The target is nucleoid-associated protein F4X22_06985 from Gemmatimonadota.

Target sequence: MQSRMSEMQEKLERETMTAASGGGMVEVTVDGQGNIKGVSIDPSAVDPEEVEMLEDLIVAAASAAQQRAKDRMESEMRQAAGGLPLPGLGNFLGRP

Starting nanobody, numbered sequentially along the chain: AVQLQASGGGFVQPGGSLRLSCAASGFTSEFTMVGWFRQAPGKEREFVSAIFLFLDRPYYADSVKGRFTISRDNSKNTVYLQMNSLRAEDTATYYCAALEEDLSLKPEDYDYWGQGTQVTVSS

A model of the two together, with the target as the first chain:
């Protein structure tokens, strides 16, 4: 369990996940722990009179990317436990 | 199953007011957006107003800015559209819709749709 947890953490640190908003105008990339590693913004989304929309696009993409990292972590924890739910971790890692 | 129920339409004179309600049920996760769209006979469905639920940030079509106000009541899972200073051109069937992920003001991007409620502005 501890050795498999260490291998899982190293694997997740090397993985990235990307989500987009606004039809791809904003993309956010996170690592497997949900740390934000990058933001990509299409120049067409940049309008000084519409900054609030760009902010909301970034929030939407970041939230989606972090949710995917959370789902990935939960799936890896489930595989490490042989497919059985881990006591106390299911609620901590989020939704089923 | 996700259900959206729009209500509050009616008949009103120009300059009058109406308040539309969109009640949501049956969802398993929060929506990103809830919006109002309208369709007049012979026209395509068009954006009216939406609220970005993560930050309660409202969006309005230019044609309704200053006259319409979108708001929500989380305790009732309900979004409201207060429509003031109504004009004949506001006559349409109004639909509420919800977007589960992403952010958009385009009707074709929305995942769930309520039944329409008729708004008629005429003397």
């Amino acid at each position: 369990m501890q050795s498999r947890m260490s291998e899982m953490q190293e694997k997740l640190e090397r993985e990235t996940m990307t989500a987009a908003s606004g039809g791809g105008m904003v993309e956010v990339t996170v690592d497997g722990q949900g740390n934000i590693k990058g933001v990509s913004i299409d120049p067409s989304a940049v309008d000084p009179e519409e900054v609030e929309m760009l902010e909301d696009l970034i929030v939407a993409a970041a939230s989606a990317a972090q949710q995917r990292a959370k789902d990935r972590m939960e799936s890896e924890m489930r595989q490490a436990a042989g497919g059985l739910p881990l006591p106390g971790l299911g609620n901590f890692l989020g939704r089923p | 199953a996700v259900q959206l129920q729009a209500s509050g339409g009616g008949f009103v004179q120009p300059g009058g007011s109406l308040r539309l309600s969109c009640a949501a049920s049956g969802f398993t996760s929060e929506f990103t957006m809830v919006g109002w769209f309208r369709q007049a006979p012979g026209k395509e469905r068009e954006f009216v107003s939406a609220i970005f639920l993560f930050l309660d940030r409202p969006y309005y079509a230019d044609s309704v800015k200053g006259r319409f106000t979108i708001s929500r009541d989380n305790s009732k899972n309900t979004v409201y559209l207060q429509m003031n200073s109504l004009r004949a051109e506001d006559t349409a069937t109004y639909y509420c819709a919800a977007l589960e992920e992403d952010l958009s003001l385009k009707p074709e991007d929305y995942d769930y749709w309520g039944q329409g409620t008729q708004v008629t502005v005429s003397s």

All structures and binding outcomes described here are computed predictions, and none has been measured.

What happens when the binder's CDR2 takes two swaps, F52H and Y59W?

The pair is expected to hurt. In the starting design, binder F52 rests against the target's helical residues D56, V59 and A60, while binder Y59 touches target M53 and hydrogen-bonds to D56. The candidate cannot be placed reliably, and neither swap can be blamed alone. The starting design remains the parent, the best design so far, on which each candidate is built.

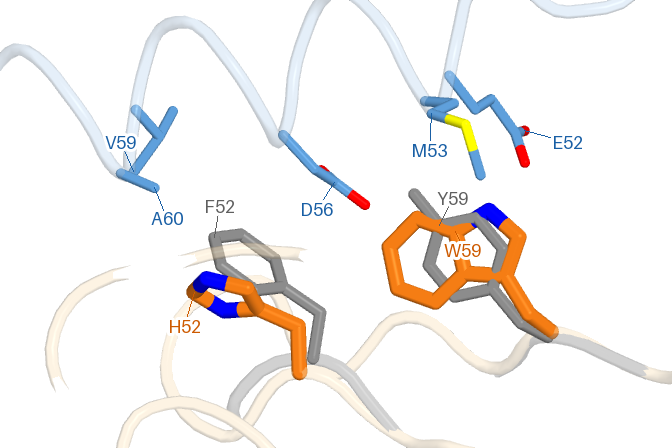
F52H and Y59W laid onto the parent's pose, with old side chains gray, new ones orange and target E52, M53, D56, V59 and A60 blue. Throughout, dashed lines are the polar contacts of just the one model drawn; only those that persist from model to model count as bonds in the text.

How does D102S in CDR3 fare?

The predicted effect is negative. Binder D102 lies against target S21 and hydrogen-bonds to the backbone of the target's loop residue G22. Serine is shorter and uncharged, so it may serve that backbone less well, though this candidate's position is too uncertain to tell.

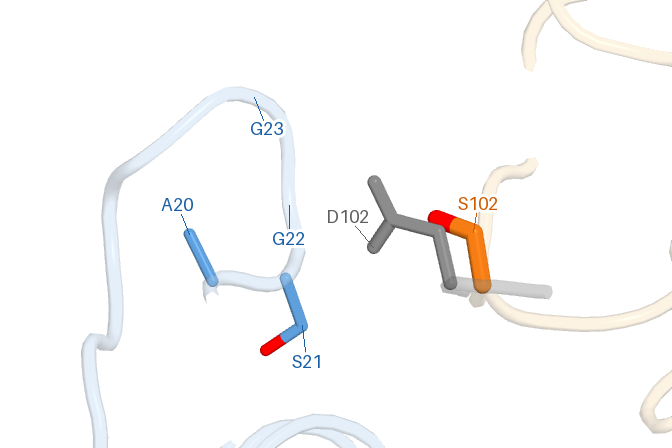
D102S laid onto the parent's pose, beside target A20, S21, G22 and G23.

What does F52L do in CDR2?

It is predicted to be damaging. Leucine is still hydrophobic, but lacks the broad ring that covers target D56, V59 and A60. No dependable binding arrangement emerges, but the result suggests that hydrophobicity alone is not enough here.

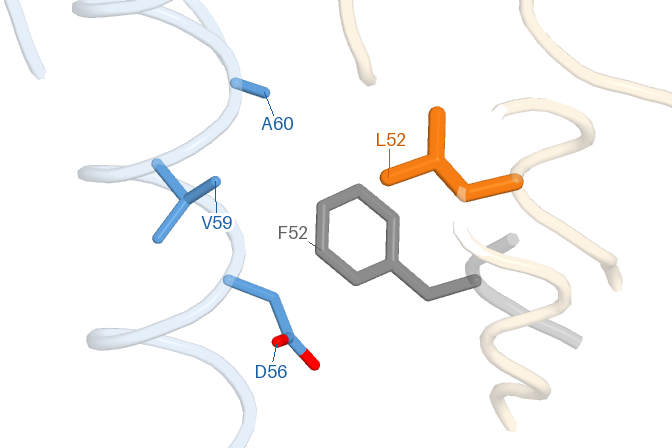
F52L beside target D56, V59 and A60.

And L103F in CDR3?

This swap is expected to help greatly. Binder L103 contacts target D56 and L57, and phenylalanine keeps both while also reaching M53. The larger ring probably covers this partly hydrophobic stretch of helix more completely. The candidate becomes the parent.

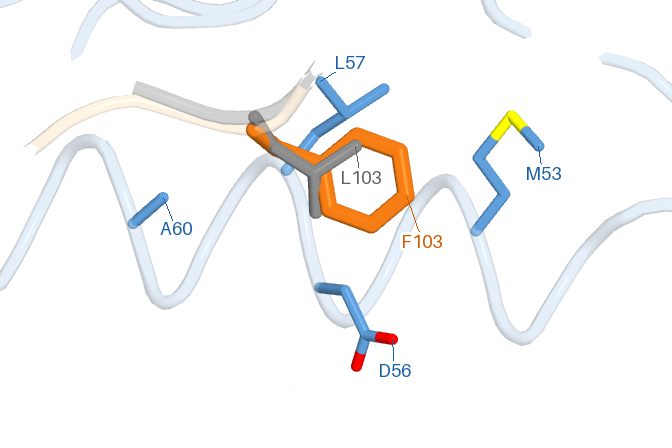
L103F with target M53, D56, L57 and A60.

What comes of combining D102G and F103M in CDR3?

The predicted effect is strongly negative. Glycine hydrogen-bonds to target G22 through its own backbone but loses the packing against S21. Methionine keeps target M53 and L57 but gives up D56.

The whole binder also shifts. Its F52 trades target V59 for L57, its F54 leaves target V59 and S63 for A60, and its L55 settles against target D56. A more flexible loop, the missing ring or both could be responsible, and the parent stays.

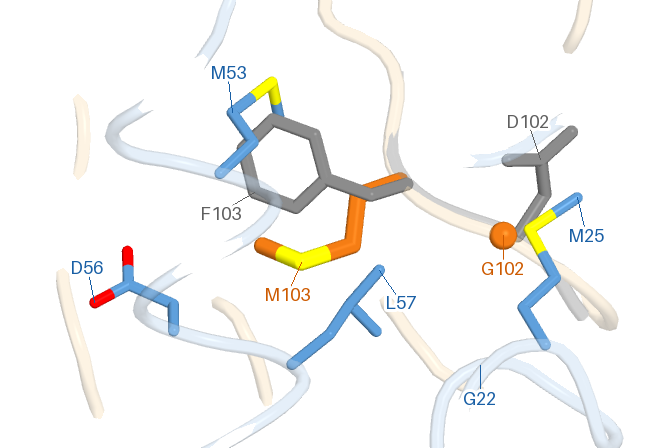
D102G and F103M near target G22, M53, D56 and L57, with the old binder laid onto the new pose.

How does the design respond to L105Y in CDR3?

It is expected to hurt badly. In the parent, binder L105 only grazes target M53, yet with tyrosine the binder has no reliable placement. So slight a contact does not explain so large a setback.

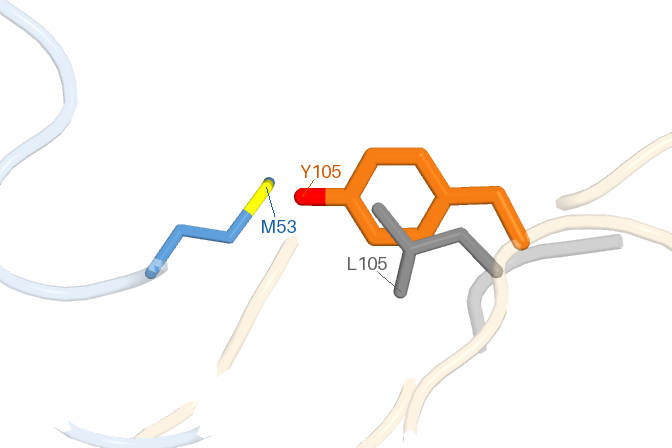
L105Y laid onto the parent's pose, near target M53.

What about L55M in CDR2?

This candidate is predicted to be advantageous. Leucine and methionine both merely brush target D56, so the contacts offer no clear reason for the gain. M55 is carried forward alongside F103 in the new parent.

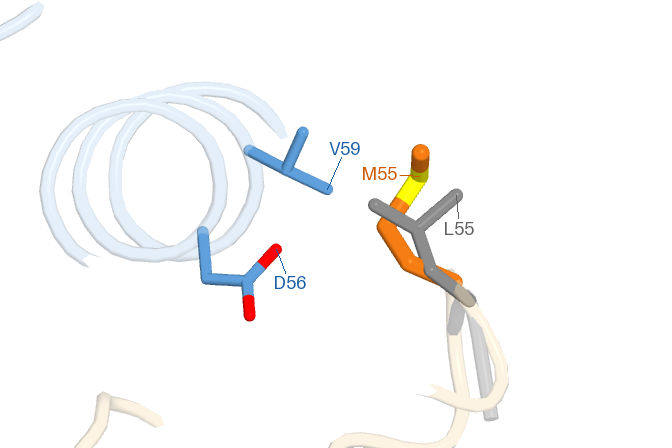
L55M near target D56 and V59.

Does F52M in CDR2 change the picture?

Yes, the predicted effect is negative. Methionine keeps the ring's contacts with target D56 and V59 but loses A60, while binder M55 comes to rest on target D56 and V59. As with leucine earlier, a nonaromatic chain seems a poor substitute for phenylalanine's flat face. The parent keeps F52.

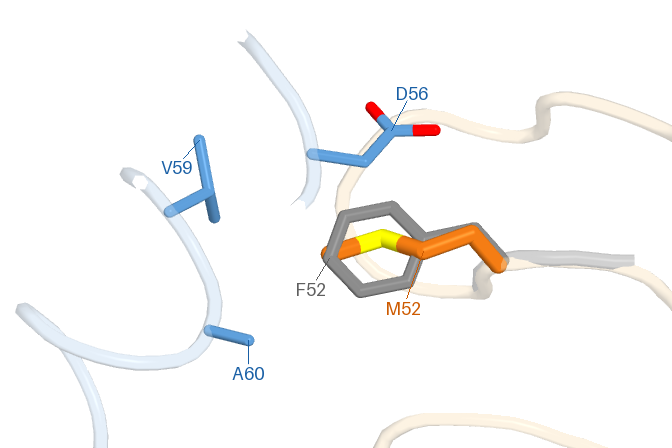
F52M against target D56, V59 and A60.

What follows from E30R in CDR1 together with E101L in CDR3?

Together they are expected to help. Binder E30 has no lasting contact, whereas arginine lies along target Q67 and forms a salt bridge with D71. Binder E101 only skims target A64, Q67 and R68, whereas leucine sits against A64 and Q67. Elsewhere, binder F103 gains a backbone-to-backbone hydrogen bond with target G22, and binder D102 loses its packing against S21.

Both the charge pairing and the added nonpolar contact plausibly suit this part of the helix, but their shares cannot be separated. Both swaps enter the parent.

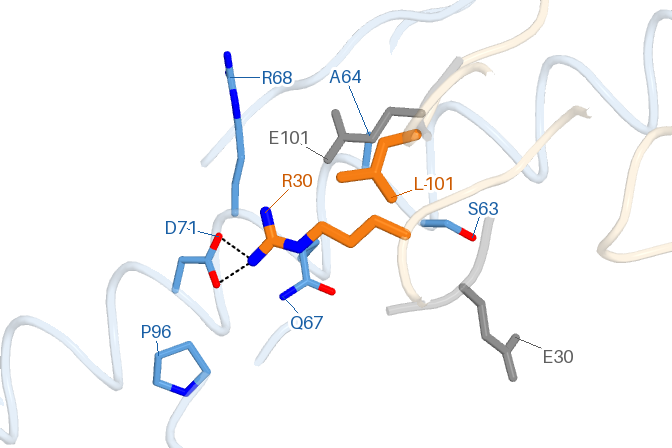
E30R and E101L with target S63, A64, Q67, R68 and D71.

Where does Y59N in CDR2 leave the design?

It is predicted to be damaging. Binder Y59 both leans on target M53 and hydrogen-bonds to D56, while asparagine makes no consistent contact, presumably because it is too short. The backbone bond between binder F103 and target G22 also disappears.

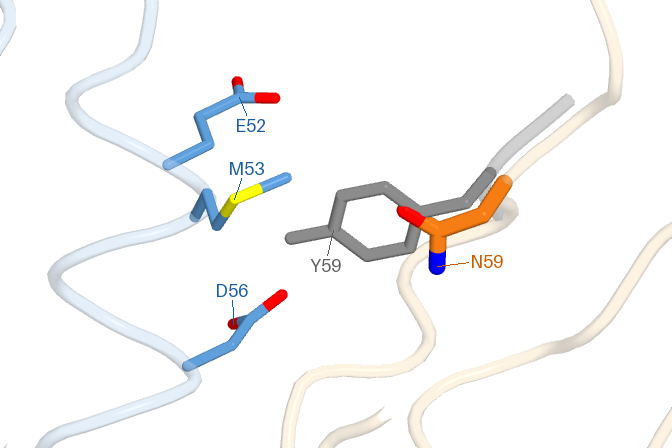
Y59N near target E52, M53 and D56.

What if CDR3 takes D102L and F103L together?

The pair is expected to hurt severely. In the parent, both positions hydrogen-bond to the backbone of target G22, and the ring covers target M53, D56 and L57. The candidate has no trustworthy pose. A leucine side chain cannot hydrogen-bond at 102, and leucine has already proved less favorable at 103 in these predictions, so both swaps may contribute.

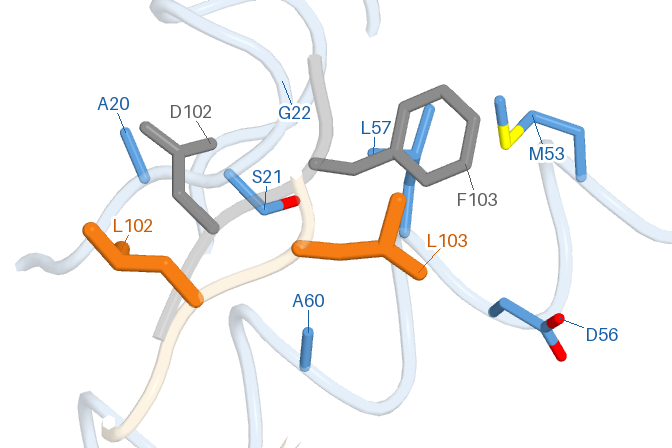
D102L and F103L with target S21, G22, M53, D56 and L57.

How does D102Y do on its own?

The predicted effect is negative. Tyrosine lies against the target's strand residues A20 and S21 and bonds to the backbone of G23 instead of G22. Binder L101 also picks up target S63, and the backbone of binder F103 bonds to S21. These additions bring no net benefit, which may mean that aspartate's particular fit beside G22 matters more.

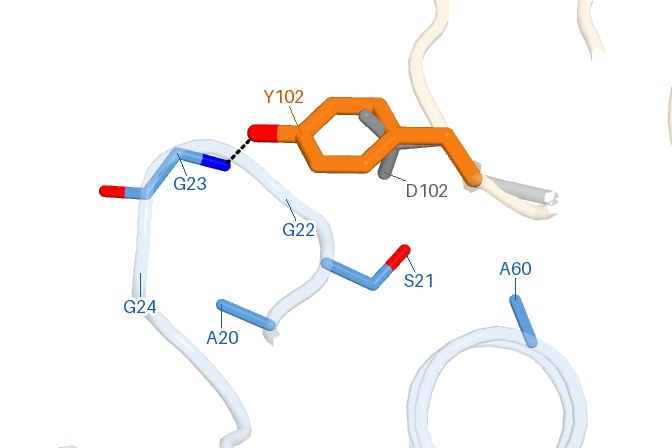
D102Y beside target A20, S21, G22 and G23.

What does D102S do in the present parent?

Again it is expected to hurt. This time serine can be placed, and it hydrogen-bonds to the backbone of target A20 rather than G22. A bond to a nearby backbone group apparently does not replace the one aspartate makes, so D102 stays.

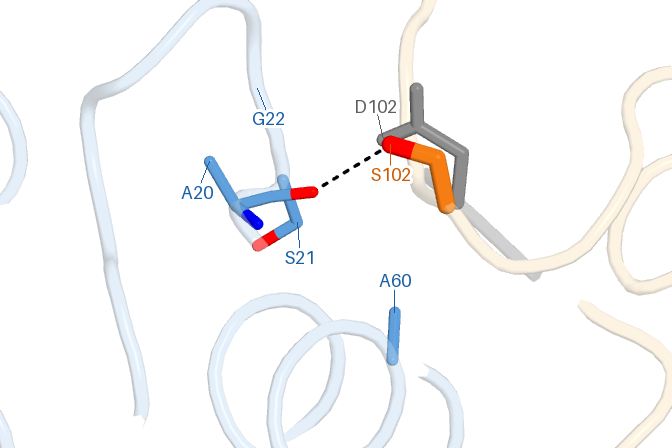
D102S with target A20, S21, G22 and A60.

What is the effect of F54M with R57H in CDR2?

The pair is predicted to be tolerated, with little change. Methionine touches target V59 and S63 just as binder F54 does. Binder R57 forms salt bridges with target E52, E55 and D56; histidine loses these but still rests against E52 and D56 and hydrogen-bonds to D56. The salt bridges may therefore be dispensable, unless one swap offsets the other. The parent is retained.

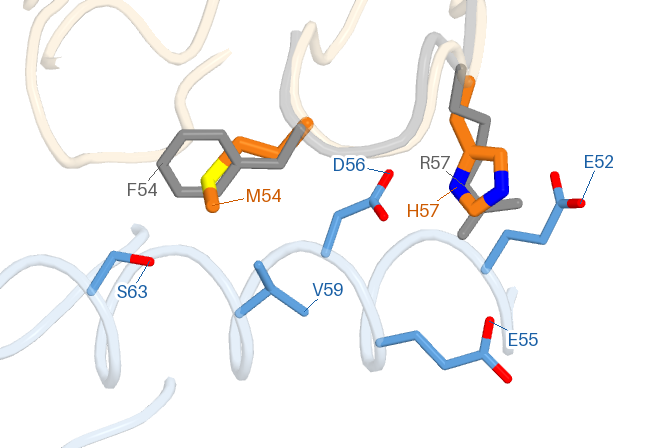
F54M and R57H with target E52, E55, D56, V59 and S63.

And R30H in CDR1 with L105Y in CDR3?

The predicted effect is about neutral. Histidine gives up the salt bridge to target D71 but stays against Q67 and adds a hydrogen bond to it, while binder L101 gains target S63. Tyrosine at 105, like leucine, hardly reaches target M53. The contacts do not explain why L105Y is tolerated here yet so damaging alone in an earlier parent. Neither swap is kept.

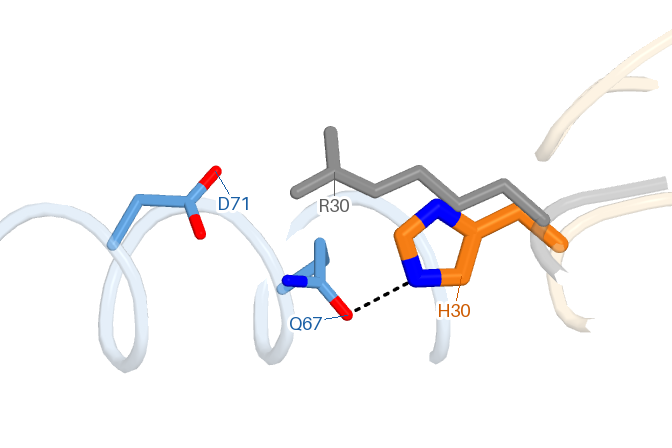
R30H beside target Q67 and D71.

How do R57N in CDR2 and F103T in CDR3 fare together?

They are predicted to be highly damaging. Asparagine touches and hydrogen-bonds to target D56 but loses the E52 contact and the salt bridges. Threonine keeps target M53 and L57 but loses D56 and the backbone bond to G22.

New contacts from binder Y59, L101 and D102, to the target's E52 backbone, S63 and S21 respectively, do not compensate. Losing the ring is a plausible cause, though R57N may share the blame.

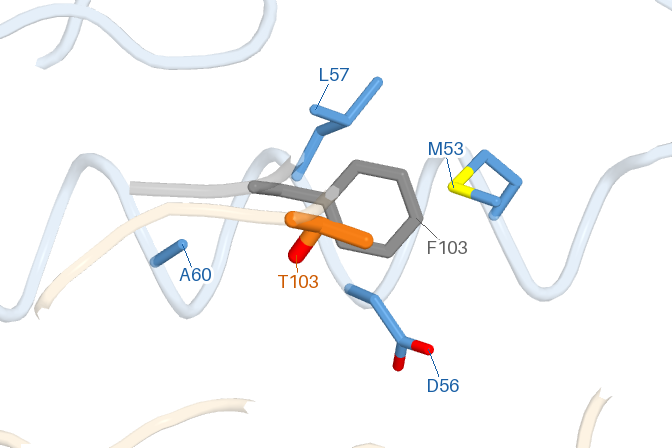
F103T with target M53, D56, L57 and A60.

What does F103V do alone?

It is expected to hurt. Valine still touches target M53, D56 and L57, but the backbone bond to G22 goes, and binder F52 loses target A60. Binder D102 and L105 gain packing against target S21 and M53, respectively. A small branched side chain probably fills this site less well than the ring, even when it reaches the same residues.

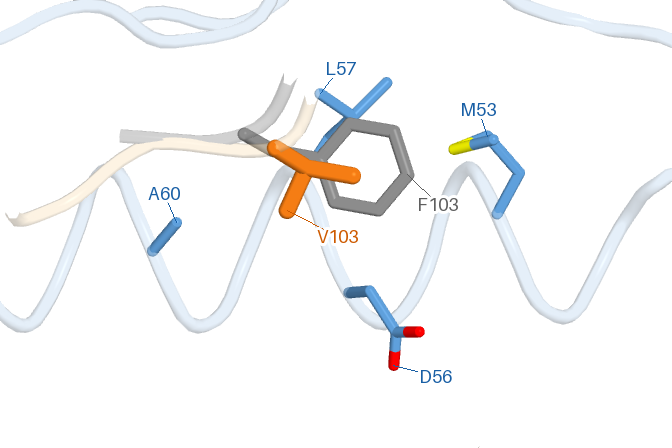
F103V against target M53, D56, L57 and A60.

Which design comes out best overall?

It is the candidate carrying E30R, L55M, E101L and L103F. It is predicted to bind far better than the starting design, and its interface is modelled with confidence.

Its sequence: AVQLQASGGGFVQPGGSLRLSCAASGFTSRFTMVGWFRQAPGKEREFVSAIFLFMDRPYYADSVKGRFTISRDNSKNTVYLQMNSLRAEDTATYYCAALELDFSLKPEDYDYWGQGTQVTVSS

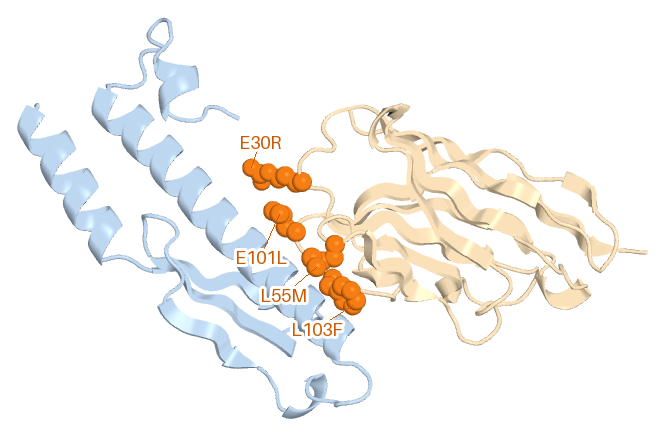
The whole final complex, with the target pale blue, the binder pale orange and side chains that differ from the start as orange spheres.

What, then, does this target want from a binder?

The predictions favor aromatic side chains against the target helix from M53 to A60: phenylalanine at binder positions 103 and 52, and at 59 a tyrosine that can also hydrogen-bond to target D56. They favor aspartate at binder 102, bonded to the backbone of target G22. Binder R30 and L101, favored as a pair, extend the interface to target A64, Q67 and D71, and methionine is preferred to leucine at binder 55 for no evident structural reason.

There appears to be more freedom at binder 54 and 57, where methionine and histidine together preserve the hydrophobic contact with target V59 and a polar one with D56. The predictions argue against giving up phenylalanine at binder 52 or 103, shortening Y59 or replacing D102, even when new contacts appear. Tyrosine at binder 105 is a risk whose predicted effect depends on the rest of the design.